Editing a nanobody against an Amycolatopsis protein

The target is the immunity protein 35 domain-containing protein from Amycolatopsis sp. CA-230715.

Target sequence: MLIEKCSRYYRDTLTDFTEGTRMTTEELDDLARAAVDNKPRMFSIYGTLRRYPEEPVIGWGMEFPDGDGTIFRFLGSSGIHTSESPERVFKLQQVIADVDFTWL

Starting nanobody, numbered sequentially along the chain: QVQLVESGGRLVQTGGSLRLSCAASGDTDSIAAVGWFRQAPGKEREFVAAIGWSGDNTYYADSVAGRFTISRDNAKNTVALQMNSLKPEDTAIYYCAALRGYPGEDGFDYWGQGTQVTVSS

Predicted structure:
Amino acid sequence: MLIEKCSRYYRDTLTDFTEGTRMTTEELDDLARAAVDNKPRMFSIYGTLRRYPEEPVIGWGMEFPDGDGTIFRFLGSSGIHTSESPERVFKLQQVIADVDFTWL
Amino acid sequence: QVQLVESGGRLVQTGGSLRLSCAASGDTDSIAAVGWFRQAPGKEREFVAAIGWSGDNTYYADSVAGRFTISRDNAKNTVALQMNSLKPEDTAIYYCAALRGYPGEDGFDYWGQGTQVTVSS
């Protein structure tokens, strides 16, 4: 797995590093380009709770490309909301809040 | 805390109808919305529908829109899911869940035990 490779690379720099196959400079350059080309699109949802209309709420999320999902988190929350799309996150929040959506 | 109890799951034929009920108790003043989720064997749990505790706002997954209706029953602490035009694909354990919606709160934190719905040919 990727985690095992990362852990081995980091631990083996002094004694055992030459055993493993390293990514080439070209492969690392390709990965760097992919990270830029496939970055998630960020958004914010903000407004007020209907039940407590003086309570502001604001949160941020990311839409991953090619239908790879969405994450979203309210400021101050201990958890992360996962969803298939920013539209679903937004529509769910509209059930309880007067909120707006904006791409960043 | 909030307790949720589902009822109404049973065997029905394709094309039939079924009404599920979710009774909430405990600190129900903290509830902002109630949702229904379902899980078929070997699959991840999926969102079905949600309703604001006041009853004014609803949201449905595309797979059930037009066939299912979520509502508050007259007894305010009860939420119903009316399921019409049932298909074998609707076979699952259905869970009721509560969302509190306070600043700093995440999604659905309280879950019922589930009720089995089976749709046969």
């Amino acid at each position: 797995m990727l985690i095992e490779k990362c852990s081995r690379y980091y631990r083996d720099t002094l004694t055992d590093f030459t055993e493993g196959t390293r990514m080439t400079t070209e492969e690392l350059d390709d990965l760097a380009r992919a990270a830029v080309d496939n970055k998630p699109r960020m958004f914010s949802i903000y407004g007020t709770l209907r039940r407590y209309p003086e309570e502001p709420v604001i949160g941020w999320g990311m839409e991953f490309p090619d239908g790879d999902g969405t994450i979203f988190r309210f400021l101050g929350s201990s958890g992360i909301h996962t969803s298939e799309s920013p539209e679903r996150v937004f529509k769910l929040q509209q059930v309880i809040a007067d909120v707006d959506f904006t791409w960043l | 805390q909030v307790q949720l109890v589902e009822s109404g799951g049973r065997l029905v034929q394709t094309g039939g109808s079924l009404r599920l009920s979710c009774a909430a108790s405990g600190d129900t003043d903290s509830i902002a919305a109630v949702g229904w989720f379902r899980q078929a064997p070997g699959k991840e749990r999926e969102f079905v529908a949600a309703i604001g505790w006041s009853g004014d706002n609803t949201y449905y997954a595309d797979s059930v829109a037009g066939r299912f209706t979520i509502s508050r029953d007259n007894a305010k602490n009860t939420v119903a899911l009316q399921m019409n035009s049932l298909k074998p694909e609707d076979t699952a354990i259905y869970y009721c869940a509560a969302l509190r919606g306070y600043p700093g709160e995440d999604g659905f934190d309280y879950w019922g035990q589930g009720t089995q719905v089976t749709v046969s040919s």

Every structure here, and every gain, loss or lack of change, is computed rather than measured.

1. Q: The starting binder is our first reference, the design to beat. Its Gly52 grazes target Val95, while its Asp106 hydrogen-bonds to target Ser77 and the Gly79 backbone. What do Gly52Leu and Asp106Gln do?
A: Predicted affinity decreases, and no reliable pose emerges. Crowding by leucine or disrupted hydrogen bonds could be responsible.

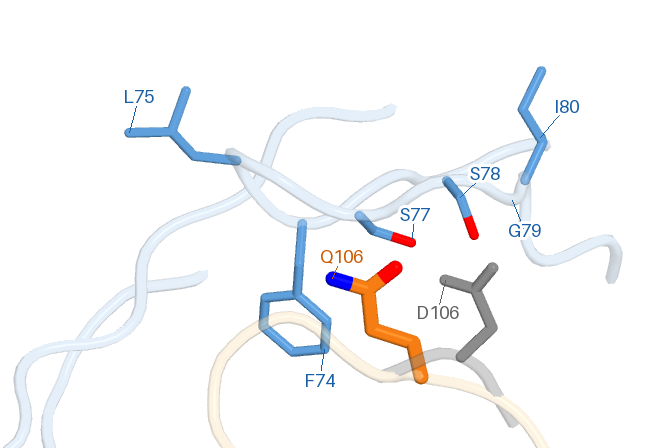
Asp106Gln overlaid on the reference pose near Ser77 and Gly79, with the old side chain gray, the new one orange and target residues blue. Each close-up shows one of several predicted models, with close polar atoms joined by dashes; the text follows the consensus of the predictions, so the two can differ.

2. Q: In CDR3, Pro103 brushes target Leu49 and Val57, and Gly104 skims the target around Ser77. What about Pro103Ala with Gly104Tyr?
A: The mutant ranks far higher and becomes the reference. The pose shifts: Ala103 meets target Leu92, Gln93 and Ile96, while Tyr104 lies against target Phe72, Phe74 and His81, hydrogen-bonding to Ser77 and the Phe74 backbone. Binder Glu105 gains a salt bridge to target Arg88. Tyrosine plausibly fills an aromatic patch, though the edits are not separated here.

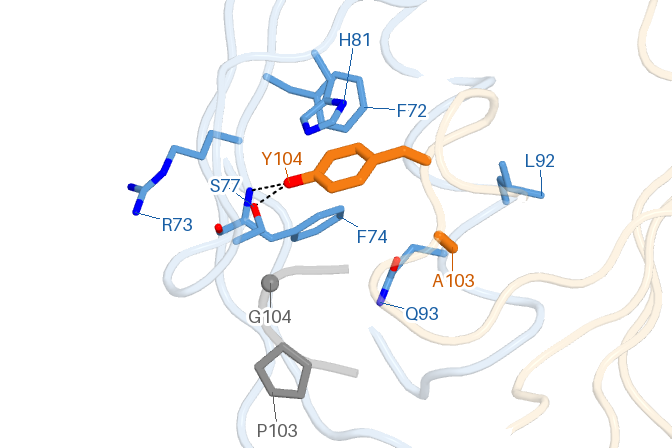
Gly104Tyr and Pro103Ala near target Phe74, His81 and Gln93, with the earlier binder overlaid on the mutant's pose.

3. Q: Binder Tyr59 rests against target Arg88, Lys91 and Leu92, hydrogen-bonding to the arginine; binder Ala50 and Gly101 make only glancing contact. How do Ala50Pro, Tyr59Glu and Gly101Phe fare?
A: They come out far behind in the prediction, without a dependable pose. Losing the tyrosine ring may hurt, as may proline's backbone constraint or phenylalanine's bulk.

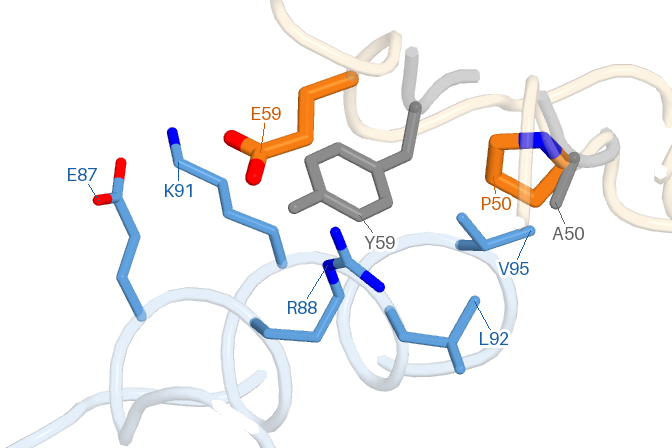
Tyr59Glu and Ala50Pro overlaid on the reference pose near target Arg88, Lys91 and Leu92.

4. Q: Binder Leu99 now has no stable contact, while Tyr104 engages the aromatic patch through packing and hydrogen bonds. What follows from Leu99Ala and Tyr104Phe?
A: The pair is predicted to impair binding. Phe104 keeps the aromatic neighbours but loses the hydrogen bonds, suggesting that the hydroxyl matters.

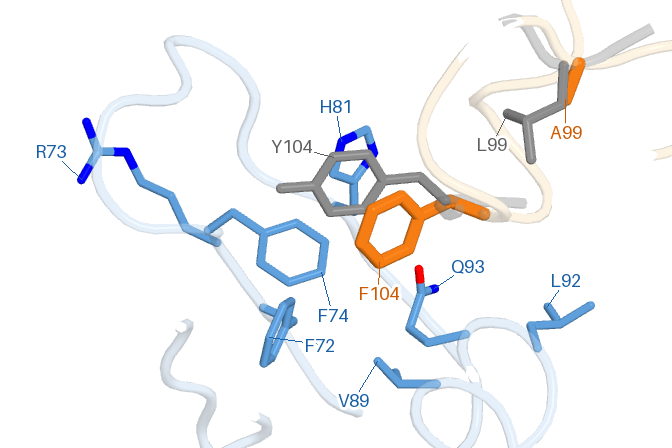
Tyr104Phe and Leu99Ala with target Phe72, Phe74 and His81.

5. Q: Binder Ile51 just reaches target Val95, and binder Tyr59 sits on the target helix bearing Arg88. Where do Ile51Met and Tyr59Asp rank?
A: Far lower, with no convincing pose. Aspartate complements the helix's positive charges but probably cannot replace the ring's packing; methionine may also contribute.

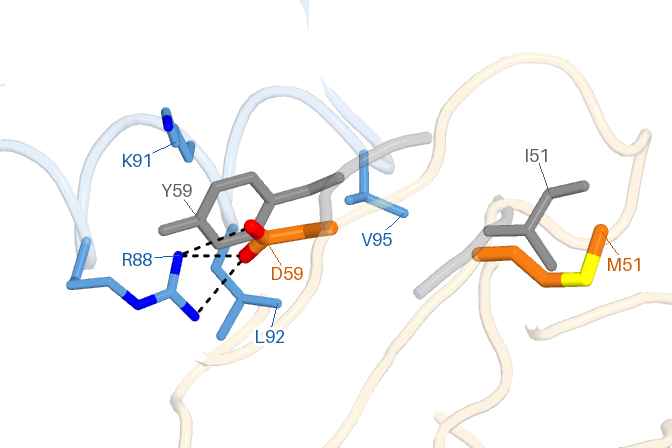
Tyr59Asp and Ile51Met with target Arg88, Lys91 and Val95.

6. Q: Binder Asp56 has no regular partner; binder Ala103 touches target Leu92, Gln93 and Ile96. What happens with Asp56Gly and Ala103Pro?
A: Predicted affinity decreases. Pro103 retains a backbone hydrogen bond to target Gln93 but leaves Leu92, and binder Tyr59 loses its hydrogen bond. Either edit might unsettle the fit.

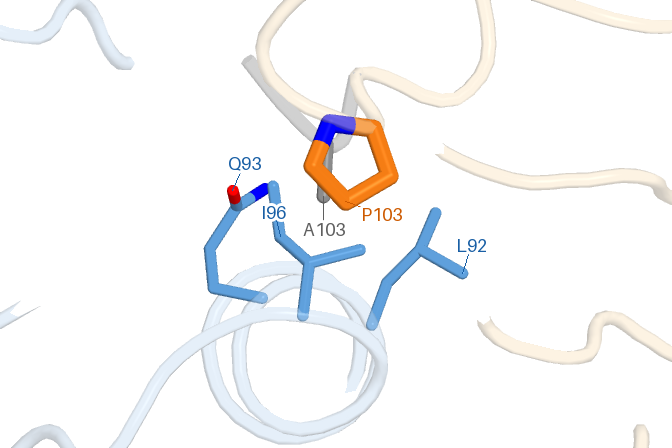
Ala103Pro beside target Leu92, Gln93 and Ile96.

7. Q: Binder Tyr104 nestles among target Phe72, Phe74, Ser77 and His81. What does a larger ring, Tyr104Trp, do?
A: It ranks far lower. Tryptophan hydrogen-bonds to target His81 but gives up Phe72 and the bonds to Ser77 and the Phe74 backbone. Its shape seems poorly suited to the site.

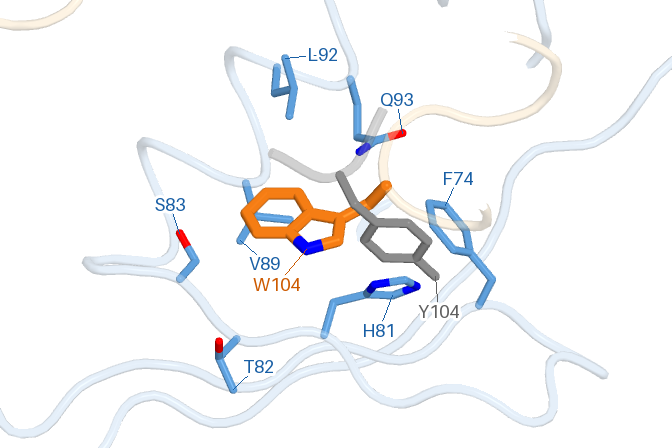
Tyr104Trp among target Phe74, His81, Thr82 and Val89.

8. Q: And Tyr104Phe alone, which removes only the hydroxyl from the residue bonded to target Ser77 and Phe74?
A: This mutant comes out behind in the prediction. The ring still meets target Phe72, Phe74 and His81, and adds Val89, so the missing hydrogen bonds are the likely cost.

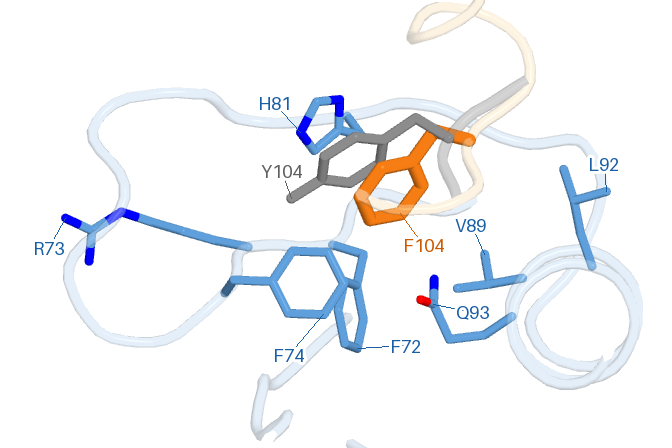
Tyr104Phe among target Phe72, Phe74, His81 and Val89.

9. Q: Binder Ala32 and Gly52 lightly touch target Ile96 and Val95, respectively. What do Ala32Asn and Gly52Ser bring?
A: Predicted affinity increases, and both edits enter the reference. Asn32 stays peripheral, Ser52 settles against target Val95, and binder Tyr104 adds contact with target Arg73. The small serine may close a gap.

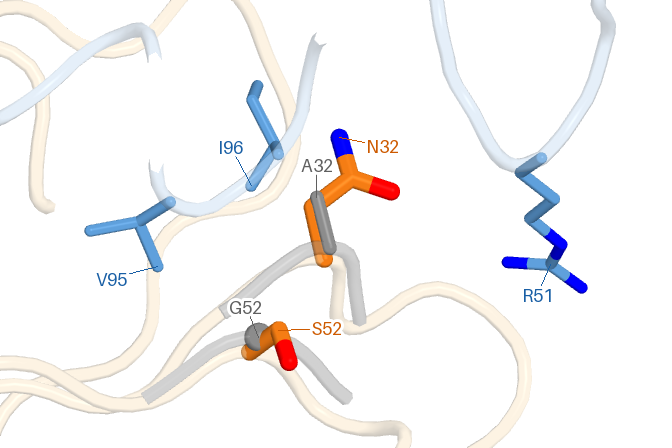
Ala32Asn and Gly52Ser with target Arg51, Val95 and Ile96.

10. Q: Binder Tyr59 contacts the helix, Tyr104 the aromatic patch, and Leu99 only the edge of target Ile96. What of Tyr59Ile, Leu99Phe and Tyr104Ile?
A: They are predicted to impair binding severely, and the pose is uncertain. Isoleucine offers neither ring nor hydroxyl, so both tyrosine sites probably suffer.

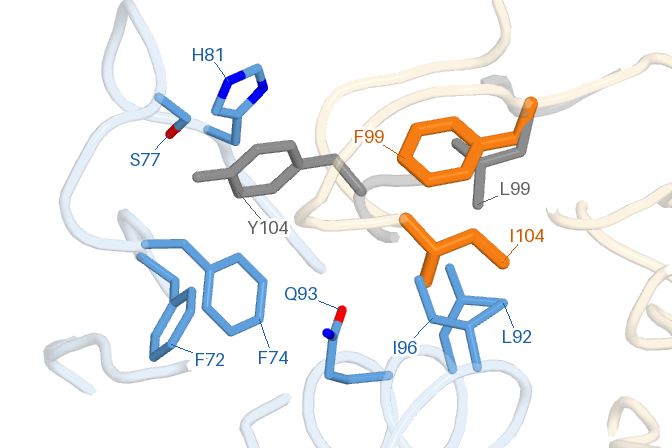
Tyr104Ile and Leu99Phe overlaid on the reference pose near target Phe74, His81 and Ile96.

11. Q: Binder Tyr59 and Glu105 both engage target Arg88, while binder Tyr102 contacts target Phe74, Leu75 and Ser77. How do Tyr59Asp, Tyr102Glu and Glu105Gln compare?
A: They rank lower. Asp59 forms a salt bridge with target Arg88, but Gln105 loses one, Glu102 keeps only target Phe74, and binder Tyr104 loses its hydrogen bonds. The new charge pair apparently cannot compensate.

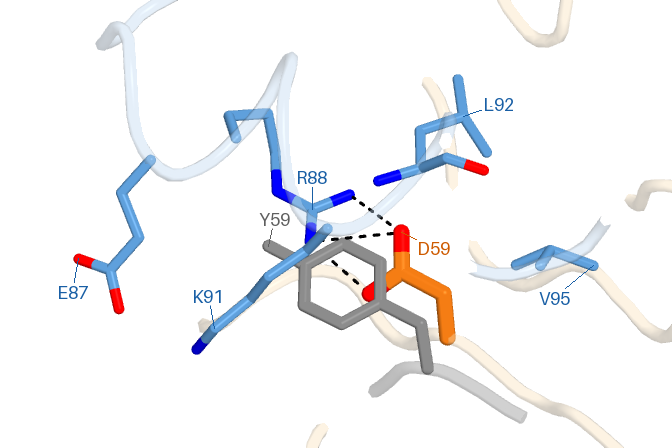
Tyr59Asp beside target Arg88, Lys91 and Leu92.

12. Q: Binder Asn32 and Leu99 scarcely reach the target, and Arg100 has no lasting contact. What results from Asn32Ala, Leu99Val and Arg100Thr?
A: The mutant comes out ahead in the prediction and replaces the reference. The edited residues' own contacts do not explain this. Elsewhere some contacts disappear, while binder Tyr102 reaches target Val57 and binder Glu105 hydrogen-bonds to target Ser83, suggesting that CDR3 settles differently.

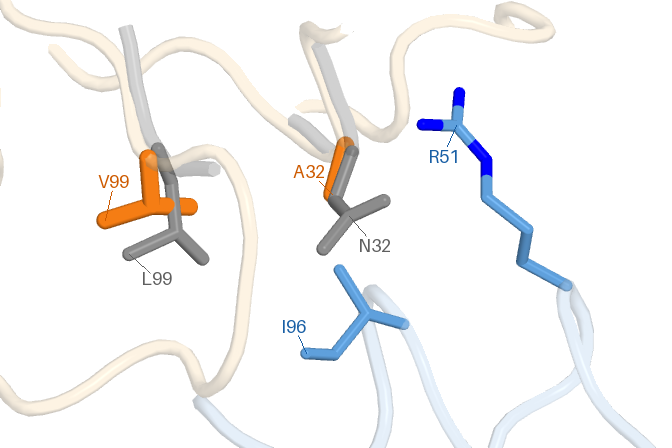
Asn32Ala and Leu99Val with target Arg51 and Ile96.

13. Q: Binder Ile31 makes a backbone hydrogen bond to target Arg51, binder Ile51 grazes target Val95, and Tyr104 occupies its patch. What about Ile31Phe, Ile51Pro and Tyr104Ala?
A: Predicted affinity decreases sharply, and no trustworthy pose remains. Emptying the aromatic patch is a likely cause, perhaps compounded by proline distorting CDR2.

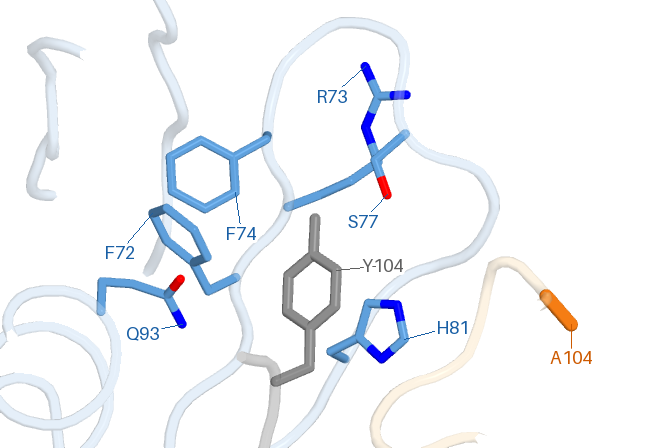
Tyr104Ala overlaid on the reference pose near target Phe72, Phe74 and His81.

14. Q: Tyr104His puts a smaller polar ring where tyrosine meets target Phe72, Phe74, Ser77 and His81. How does it rank?
A: Far lower. Histidine merely brushes target Phe74 and Ser77, probably being too short to combine the packing with the hydrogen bonds.

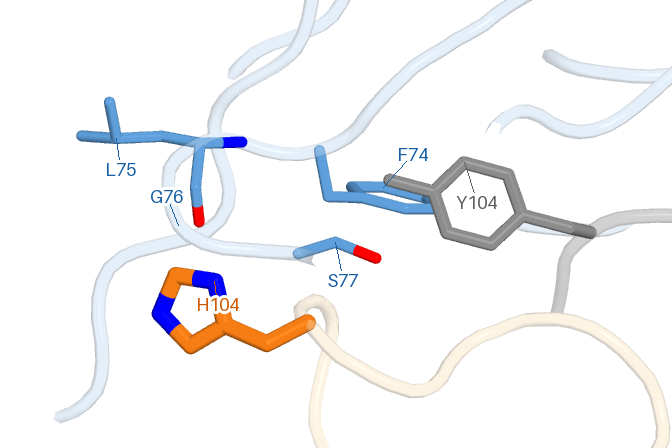
Tyr104His near target Phe74 and Ser77, with the earlier binder overlaid on the mutant's pose.

15. Q: Binder Ala103 now touches target Leu92 and Ile96, with a backbone hydrogen bond to Gln93. What does Ala103Pro do alone?
A: It is predicted to improve binding and joins the reference. Proline keeps that bond and presses against target Gln93 and Ile96, while binder Glu105 adds packing with target Ser83 and Leu92. Proline may stiffen this loop usefully; mutant 6 had different neighbours and also carried Asp56Gly, which could explain the contrast.

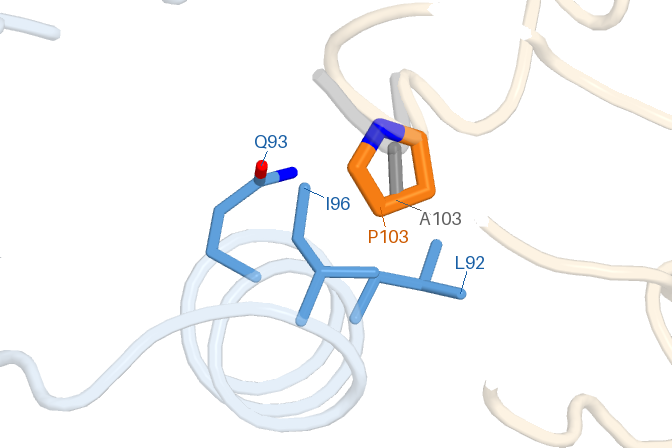
Ala103Pro with target Leu92, Gln93 and Ile96.

16. Q: Binder Ala50 skims target Leu92 and Val95. Binder Glu105 pairs with target Arg88 and hydrogen-bonds to Ser83 and the Glu84 backbone, close to that glutamate's like charge. What do Ala50Ile and Glu105His yield?
A: A large decrease in predicted affinity. Ile50 packs against the helix, but His105 abandons the polar network and binder Tyr104 loses its hydrogen bonds. Those losses seem to outweigh any relief from repulsion.

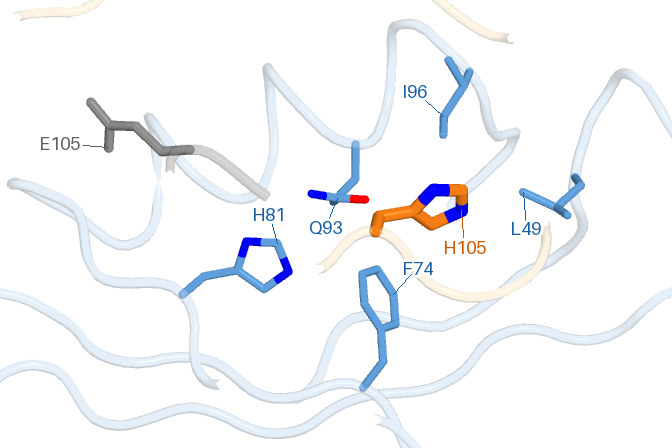
Glu105His near target Phe74 and His81, with the earlier binder overlaid on the mutant's pose.

17. Q: Binder Tyr102 covers target Leu49, Val57 and Phe74, whereas binder Ala32 and Thr58 make marginal contact. How do Ala32Val, Thr58Lys and Tyr102Gln fare?
A: They come out behind in the prediction. Val32 and Lys58 add little, Gln102 retains only target Phe74, and binder Tyr104 again loses its hydrogen bonds. This hydrophobic surface probably prefers a ring to an amide.

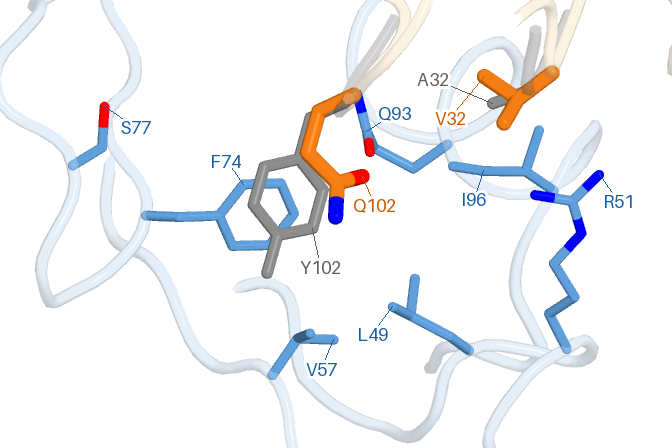
Tyr102Gln and Ala32Val with target Leu49, Val57, Phe74 and Ile96.

18. Q: Binder Tyr104 still contacts target Phe72, Phe74, Ser77 and His81. With proline back at 103, what does the reversion Tyr104Gly do?
A: Predicted affinity decreases steeply. Glycine hardly reaches target His81 and Leu92. This isolated edit supports tyrosine as the main source of the gain in mutant 2.

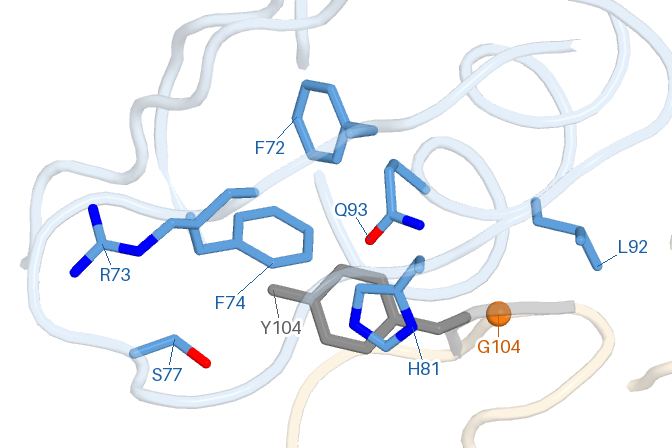
Tyr104Gly among target Phe72, Phe74, Ser77 and His81.

19. Q: Binder Pro103 leans on target Gln93 and Ile96, and binder Gly107 brushes target His81. What about Pro103Ala with Gly107Ala?
A: The mutant ranks lower. Ala103 keeps the backbone hydrogen bond but trades proline's packing for target Leu92, while Ala107 gains nothing. Either edit could alter the loop's preferred shape.

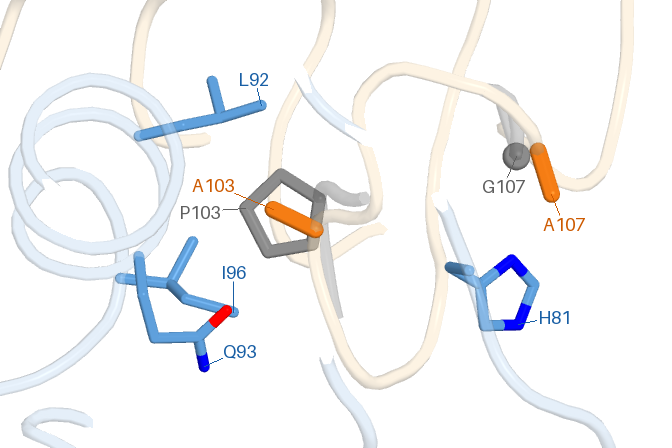
Pro103Ala and Gly107Ala with target His81, Leu92, Gln93 and Ile96.

The best design is mutant 15, which ranks far higher than the start and has a confidently predicted interface. Its net edits are Gly52Ser, Leu99Val, Arg100Thr and Gly104Tyr.

Final sequence: QVQLVESGGRLVQTGGSLRLSCAASGDTDSIAAVGWFRQAPGKEREFVAAISWSGDNTYYADSVAGRFTISRDNAKNTVALQMNSLKPEDTAIYYCAAVTGYPYEDGFDYWGQGTQVTVSS

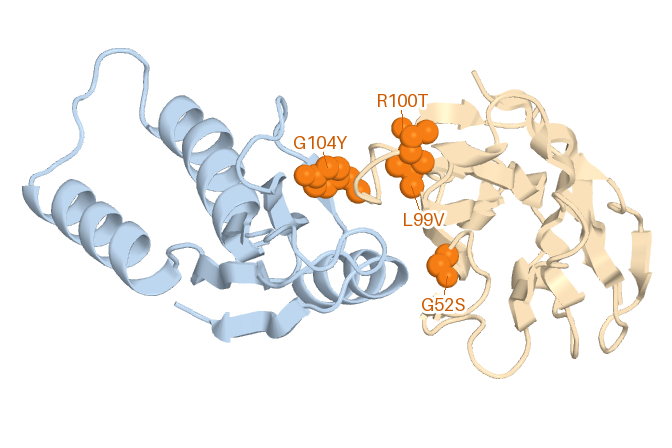
The final complex, with the target pale blue, the binder pale orange and side chains that differ from the start as orange spheres.

The predictions favor, above all, tyrosine at binder position 104, with its ring against target Phe72, Phe74 and His81 and its hydroxyl available for hydrogen bonds. Phenylalanine ranks lower there, and tryptophan, histidine and glycine far lower. Around it they favor an aromatic residue at 102, proline at 103 in the final loop, and glutamate at 105 facing target Arg88, while binder Asp106 hydrogen-bonds to target His81 and Thr82.

Along the target helix, the favored design sets binder Phe47 and Tyr59 against target Arg88 and Leu92, and binder Asn57 and the small Ser52 against target Val95. The predictions argue against exchanging the binder's tyrosines at 59 and 102 for acidic or other non-aromatic residues, or removing the negative charge at 105, although those warnings rest on combined edits.